# Engineering an antibody against an RNA polymerase alpha C-terminal domain protein

The target is the RNA polymerase alpha subunit C-terminal domain-containing protein from Microvirga.

Target sequence: MHKGLFEDCEGPIRGLRLPLNAWNALDRENITTLAQLVAIADQVERLPGIGVKTALAIRTELDRIALLDARSA

Starting antibody Fv, numbered sequentially along each chain: VH: EVKLQESGGGLVQPGGSLKLSCATSGFTFSRYDMYWVRQTPEKRLEWVAYISPGGKGTYYPDTVKGRFTISRDNAKNTLYLQMSRLKSEDTAMYYCARGEGTIPIAYWGQGTTVTVSS VL: DIVLTQSPSSLSASLGDTITITCHASQNIDDDLSWYQQKPGNIPKLLIYKASDLFTGVPSRFSGSGSGTGFTLTISSLQPEDIATYYCQQYDSYPFTFGGGTKLEIK

All structures and changes in binding described here are computed predictions, not measurements.

## The loops around target Asp42 and Lys53

Round 1 combines heavy-chain Gly54→Asn and Thr102→Met with light-chain Asp30→Thr. By the model, the variant is less likely to bind, so the starting design remains the current lead. There, heavy-chain Gly54 in CDR-H2 makes a backbone hydrogen bond to target Asp42, Thr102 in CDR-H3 rests against target Leu56, and light-chain Asp30 in CDR-L1 forms a salt bridge with target Lys53. The variant cannot be placed reliably on the target. Lost backbone freedom, added bulk or the missing charge could each be responsible.

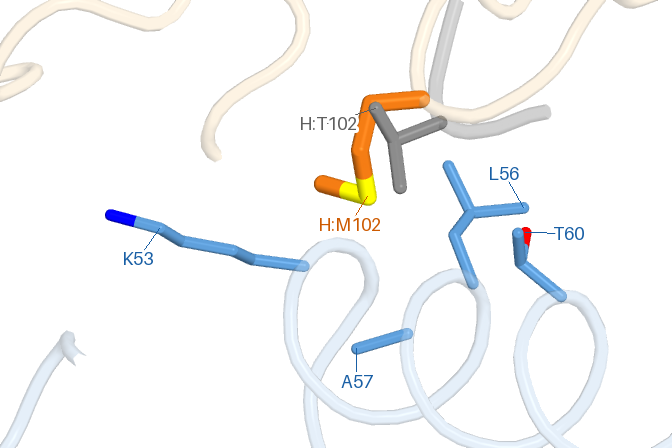
Heavy-chain Thr102→Met is overlaid on the earlier pose near target Lys53, Leu56, Ala57 and Thr60, with the old side chain gray, the new one orange and target residues blue. Throughout, dashed lines are the polar contacts of just the one model drawn; the discussion ignores those that don't recur across predictions.

Round 2 makes heavy-chain Tyr50→Trp and Lys56→Ser along with light-chain Phe96→Leu. The model rates this design more likely to bind, and it becomes the current lead with all three mutations.

In CDR-H2, Ser56 keeps the backbone hydrogen bond to target Asp42 and the contact with target Gln43, while its hydroxyl adds a bond to the Asp42 carboxylate. Heavy-chain Trp50 gives up the tyrosine's hydrogen bonds to target Glu45 and Arg59 and lies against Glu45 instead. In CDR-L3, Leu96 only grazes target Val52, where phenylalanine made fuller contact. Heavy-chain Asp33 also gains contact with target Leu56 and comes near the like charge of target Glu45. The serine's new bond is a plausible benefit, but no single mutation can be credited.

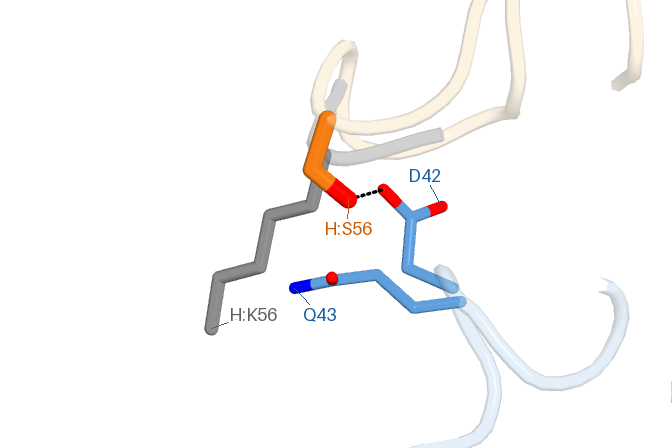
Heavy-chain Lys56→Ser is shown with target Asp42 and Gln43.

Round 3 changes light-chain Lys50→Thr in CDR-L2. Binding becomes far more likely in the model, and the mutation joins the current lead. Neither residue holds a steady target contact in this comparison, so direct contacts do not explain the gain. In the starting design, however, this lysine lies near target Lys53, which suggests that removing its positive charge may ease repulsion.

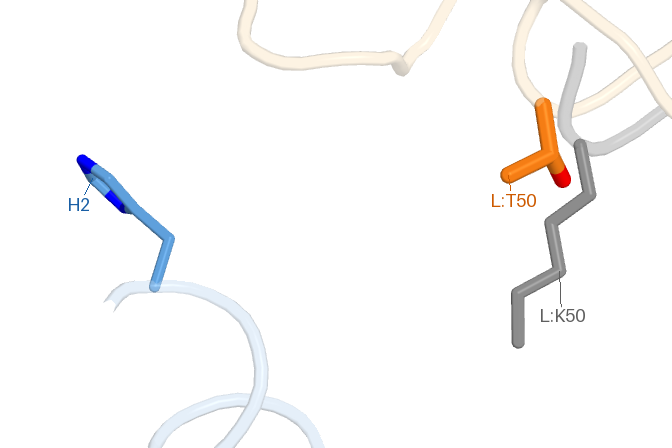
Light-chain Lys50→Thr is shown with target His2.

## The helical surface from target Glu45 to Thr60

Round 4 introduces heavy-chain Trp50→Arg and Pro53→Tyr with light-chain Tyr94→Met. The combination is predicted to be far less likely to bind and is dropped. Where tryptophan simply touched target Glu45, heavy-chain Arg50 forms a salt bridge and reaches target Val52, but it also approaches the positive target Arg59. Heavy-chain Tyr53 keeps the proline's contact with Arg59 and adds packing and a backbone hydrogen bond to target Asp42. Light-chain Met94 touches target Val52, as tyrosine did.

Added contacts therefore need not improve a design. Charge repulsion, loss of the rigid proline or loss of the light-chain tyrosine may outweigh them here.

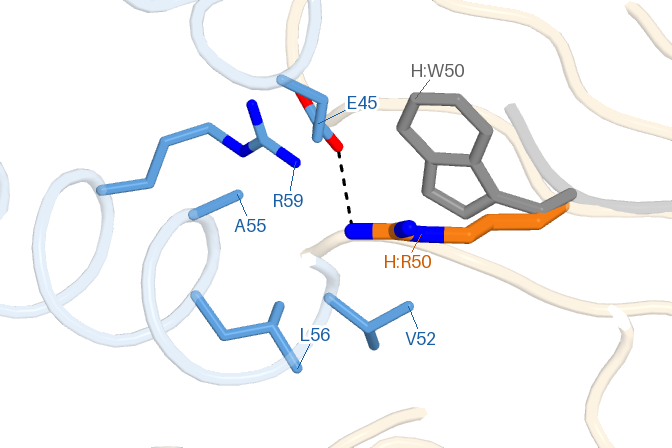
Heavy-chain Trp50→Arg is shown among target Glu45, Val52, Ala55, Leu56 and Arg59.

Round 5 tests heavy-chain Gly101→Glu in CDR-H3. The model finds it less likely to bind, and glycine stays. The backbone hydrogen bond to target Thr60 survives, and the new side chain also leans on that threonine, so the contacts show no obvious fault. One possibility is that the carboxylate loses surrounding water without gaining a positive partner.

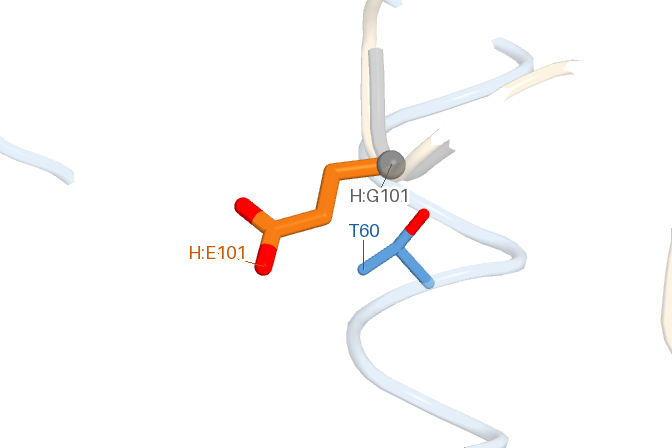
Heavy-chain Gly101→Glu is shown beside target Thr60.

Round 6 brings together heavy-chain Ser52→Tyr, Gly101→Gln and Pro104→Tyr. These leave the antibody far less likely to bind by the model, and none is kept. In the current lead, heavy-chain Ser52 hydrogen-bonds to both the backbone and side chain of target Asp42. In CDR-H3, Gly101 bonds to target Thr60 and Pro104 sits against target Leu56. No dependable complex emerges for the variant. Each replacement is larger, so crowding is plausible, though it cannot be assigned to one position.

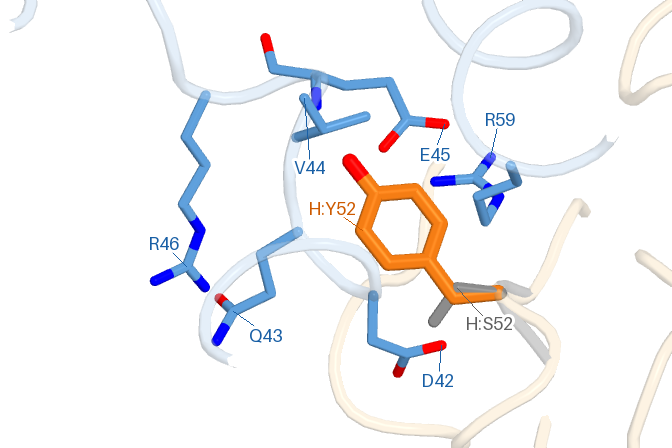
Heavy-chain Ser52→Tyr is overlaid on the earlier pose near target Asp42 through Arg46 and Arg59.

## CDR-L3 and the CDR-H2 turn

Round 7 makes light-chain Tyr94→Phe. In the model, this variant is far less likely to bind, so tyrosine is retained. Tyr94 lies against target Val52, a nonpolar contact that phenylalanine might be expected to preserve, yet the variant has no well-defined binding position. Because only the hydroxyl is removed, that group appears to matter, although the contacts do not reveal its role.

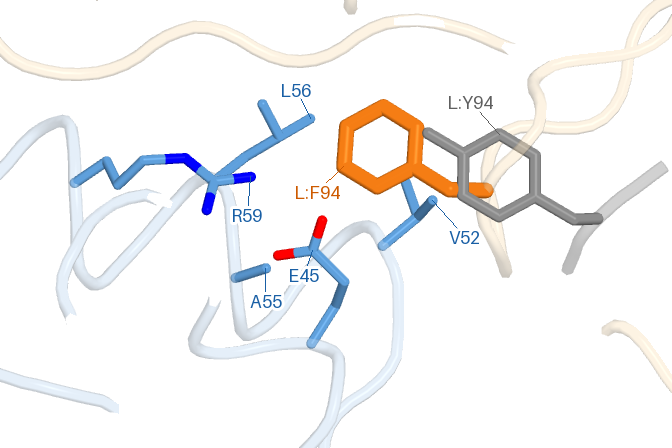
Light-chain Tyr94→Phe is shown with target Glu45, Val52, Ala55, Leu56 and Arg59.

Round 8 tries heavy-chain Gly57→Gln. The prediction is that binding becomes far less likely, and the current lead stands. Gly57 only brushes target Asp42 and Gln43, and the glutamine variant's placement is uncertain. Glycine permits backbone angles that other residues resist, so it may shape the CDR-H2 turn that holds target Asp42.

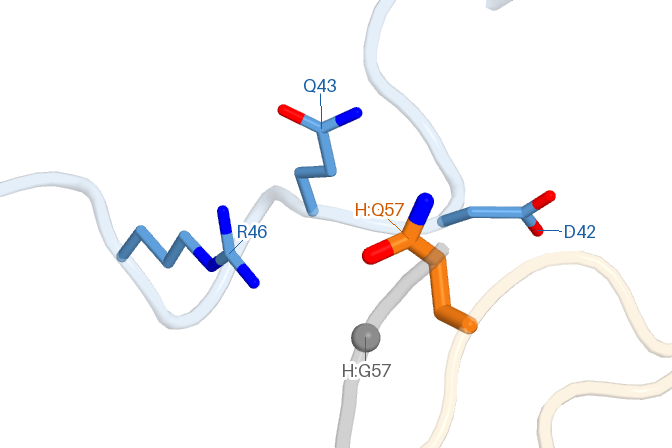
Heavy-chain Gly57→Gln is shown near target Asp42, Gln43 and Arg46.

Round 9 substitutes light-chain Tyr91→Arg. The model judges the result far less likely to bind, and it is set aside. This CDR-L3 tyrosine makes only glancing contact with target Val52 and Lys53, and the variant yields no trustworthy complex. A positive side chain probably suits neither the nonpolar valine nor the positive lysine, and the lost ring may also support the loop.

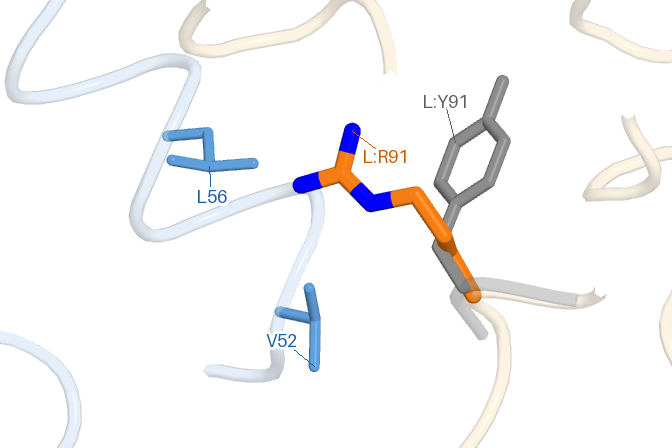
Light-chain Tyr91→Arg is overlaid on the earlier pose near target Val52 and Leu56.

## Around target Val52, Leu56 and Arg59

Round 10 makes heavy-chain Gly99→Asn in CDR-H3. This design is more likely to bind, by the model, and becomes the current lead. Glycine has no lasting target contact, whereas asparagine reaches target Leu56, perhaps filling a small gap. Heavy-chain Thr102 shifts its contact from target Leu56 to Lys53. Heavy-chain Arg31 in CDR-H1 loses its salt bridge with target Asp63, so that bridge appears dispensable here.

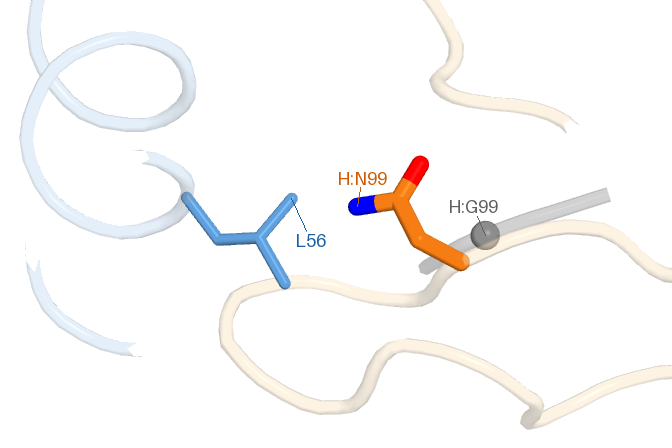
Heavy-chain Gly99→Asn is shown beside target Leu56.

Round 11 reverses a CDR-H1 charge with heavy-chain Asp33→Arg. Modelled binding is far less likely, and aspartate stays. Asp33 touches target Leu56 and forms a salt bridge with target Arg59, despite lying near the negative target Glu45. The variant cannot be positioned with confidence. Arginine might seem a good partner for Glu45, but it would replace attraction to Arg59 with repulsion and add bulk.

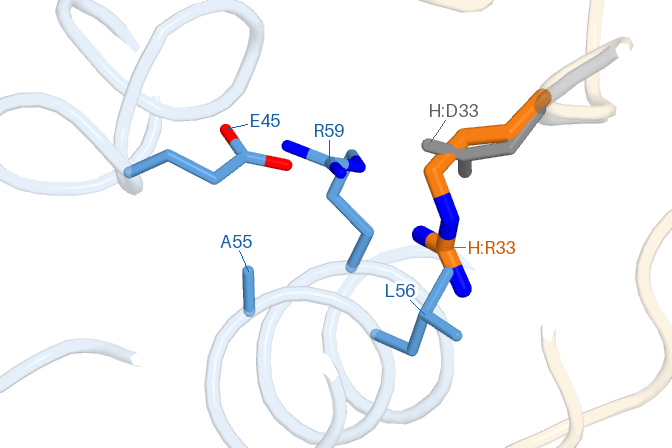
Heavy-chain Asp33→Arg is overlaid on the earlier pose near target Glu45, Ala55, Leu56 and Arg59.

Round 12 combines heavy-chain Arg31→Asn and Gly54→Leu with light-chain Leu96→Arg. The model rates the set far less likely to bind, and it is discarded. In the current lead, heavy-chain Arg31 touches target Asp63, heavy-chain Gly54 bonds through its backbone to target Asp42, and light-chain Leu96 now rests against target Val52. The variant's contacts are unresolved. A strained CDR-H2 turn or a charge forced against valine could contribute.

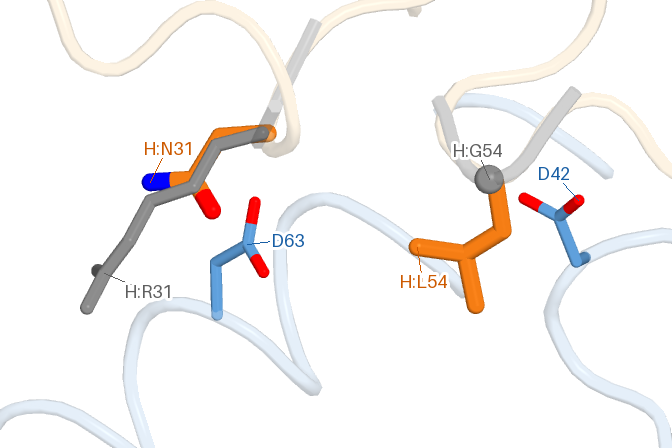
Heavy-chain Arg31→Asn and Gly54→Leu are overlaid on the earlier pose with target Asp42 and Asp63.

Round 13 tests heavy-chain Asp33→Ser. The variant is predicted to be far less likely to bind and is not kept. Serine is small and would relieve repulsion from target Glu45, yet no reliable complex results. Bulk alone therefore cannot explain both substitutions at this position. Both remove the negative charge, which points to the salt bridge with target Arg59 as the important feature.

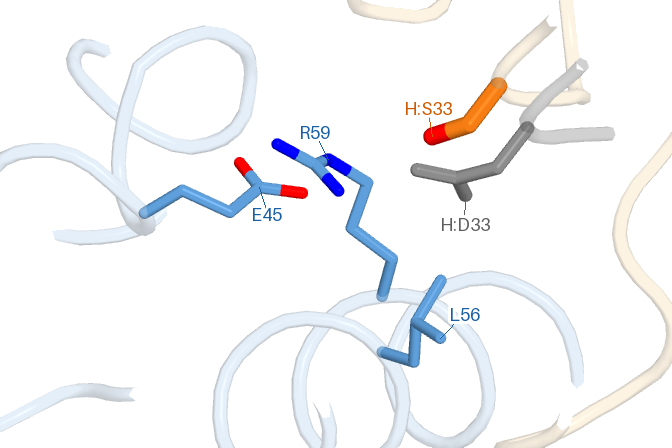
Heavy-chain Asp33→Ser is shown with target Glu45, Leu56 and Arg59.

Round 14 makes heavy-chain Asn99→Tyr. By the model, binding is far less likely, so asparagine remains. It fits against target Leu56, whereas the tyrosine variant has no settled placement. Together, the three residues seen here suggest a size preference: glycine falls short, asparagine reaches, and tyrosine is probably too large.

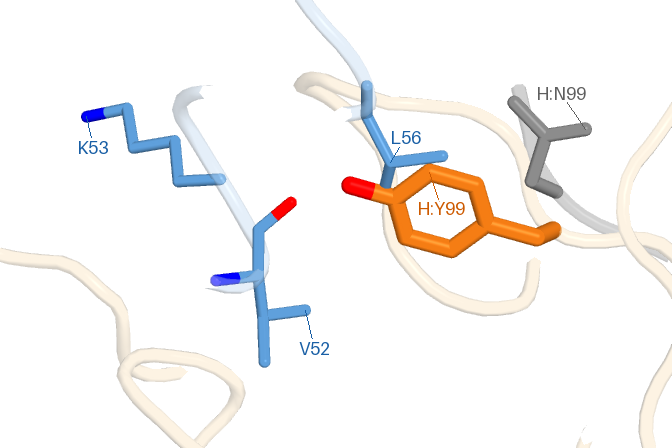
Heavy-chain Asn99→Tyr is overlaid on the earlier pose near target Val52, Lys53 and Leu56.

Round 15 introduces light-chain Leu96→Tyr. The model finds this antibody far less likely to bind, and the current lead is unchanged. Leucine offers target Val52 a nonpolar surface, while the variant's binding position is unclear. Since phenylalanine occupies this site in the starting design, a ring alone is an incomplete explanation. The hydroxyl may be hard to bury, or the intervening mutations may leave less room.

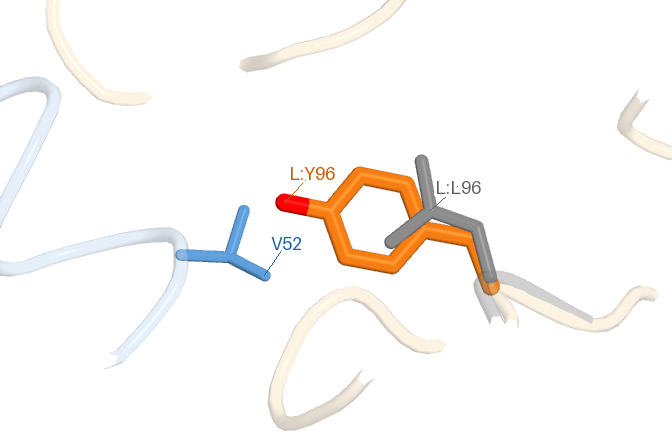
Light-chain Leu96→Tyr is overlaid on the earlier pose beside target Val52.

## The whole interface

The best design is the lead from round 10, which the model rates far more likely to bind than the start. It carries heavy-chain Tyr50→Trp, Lys56→Ser and Gly99→Asn, with light-chain Lys50→Thr and Phe96→Leu.

Final sequence: VH: EVKLQESGGGLVQPGGSLKLSCATSGFTFSRYDMYWVRQTPEKRLEWVAWISPGGSGTYYPDTVKGRFTISRDNAKNTLYLQMSRLKSEDTAMYYCARNEGTIPIAYWGQGTTVTVSS VL: DIVLTQSPSSLSASLGDTITITCHASQNIDDDLSWYQQKPGNIPKLLIYTASDLFTGVPSRFSGSGSGTGFTLTISSLQPEDIATYYCQQYDSYPLTFGGGTKLEIK

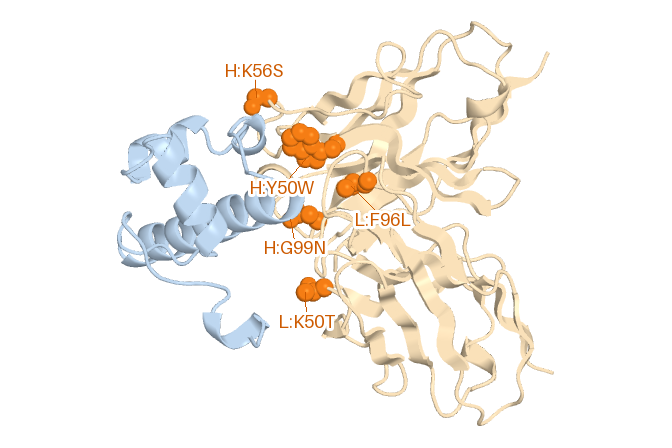
The final complex shows the target in pale blue and the antibody in pale orange, with side chains that differ from the start as orange spheres.

The predictions favor a compact CDR-H2 turn that surrounds target Asp42 with hydrogen bonds from heavy-chain Ser52, Gly54, Gly55 and Ser56, with glycine kept at 57. They favor heavy-chain aspartate at 33 opposite target Arg59, and a modest side chain at 99 joining heavy-chain Pro104 against target Leu56. Heavy-chain Trp50 covers target Glu45, though its separate contribution is unknown.

On the light chain, the favored design sets Tyr94 and nonpolar Leu96 against target Val52. Light-chain Asp31 and Asp32 form salt bridges with target Lys53, which light-chain Tyr91 also touches, and light-chain Asp53 pairs with target Lys3. The predictions argue against positive charge at light-chain 50 or 91, glutamate at heavy-chain 101, tyrosine at heavy-chain 99 or light-chain 96, and removing either the heavy-chain Asp33 charge or the light-chain Tyr94 hydroxyl.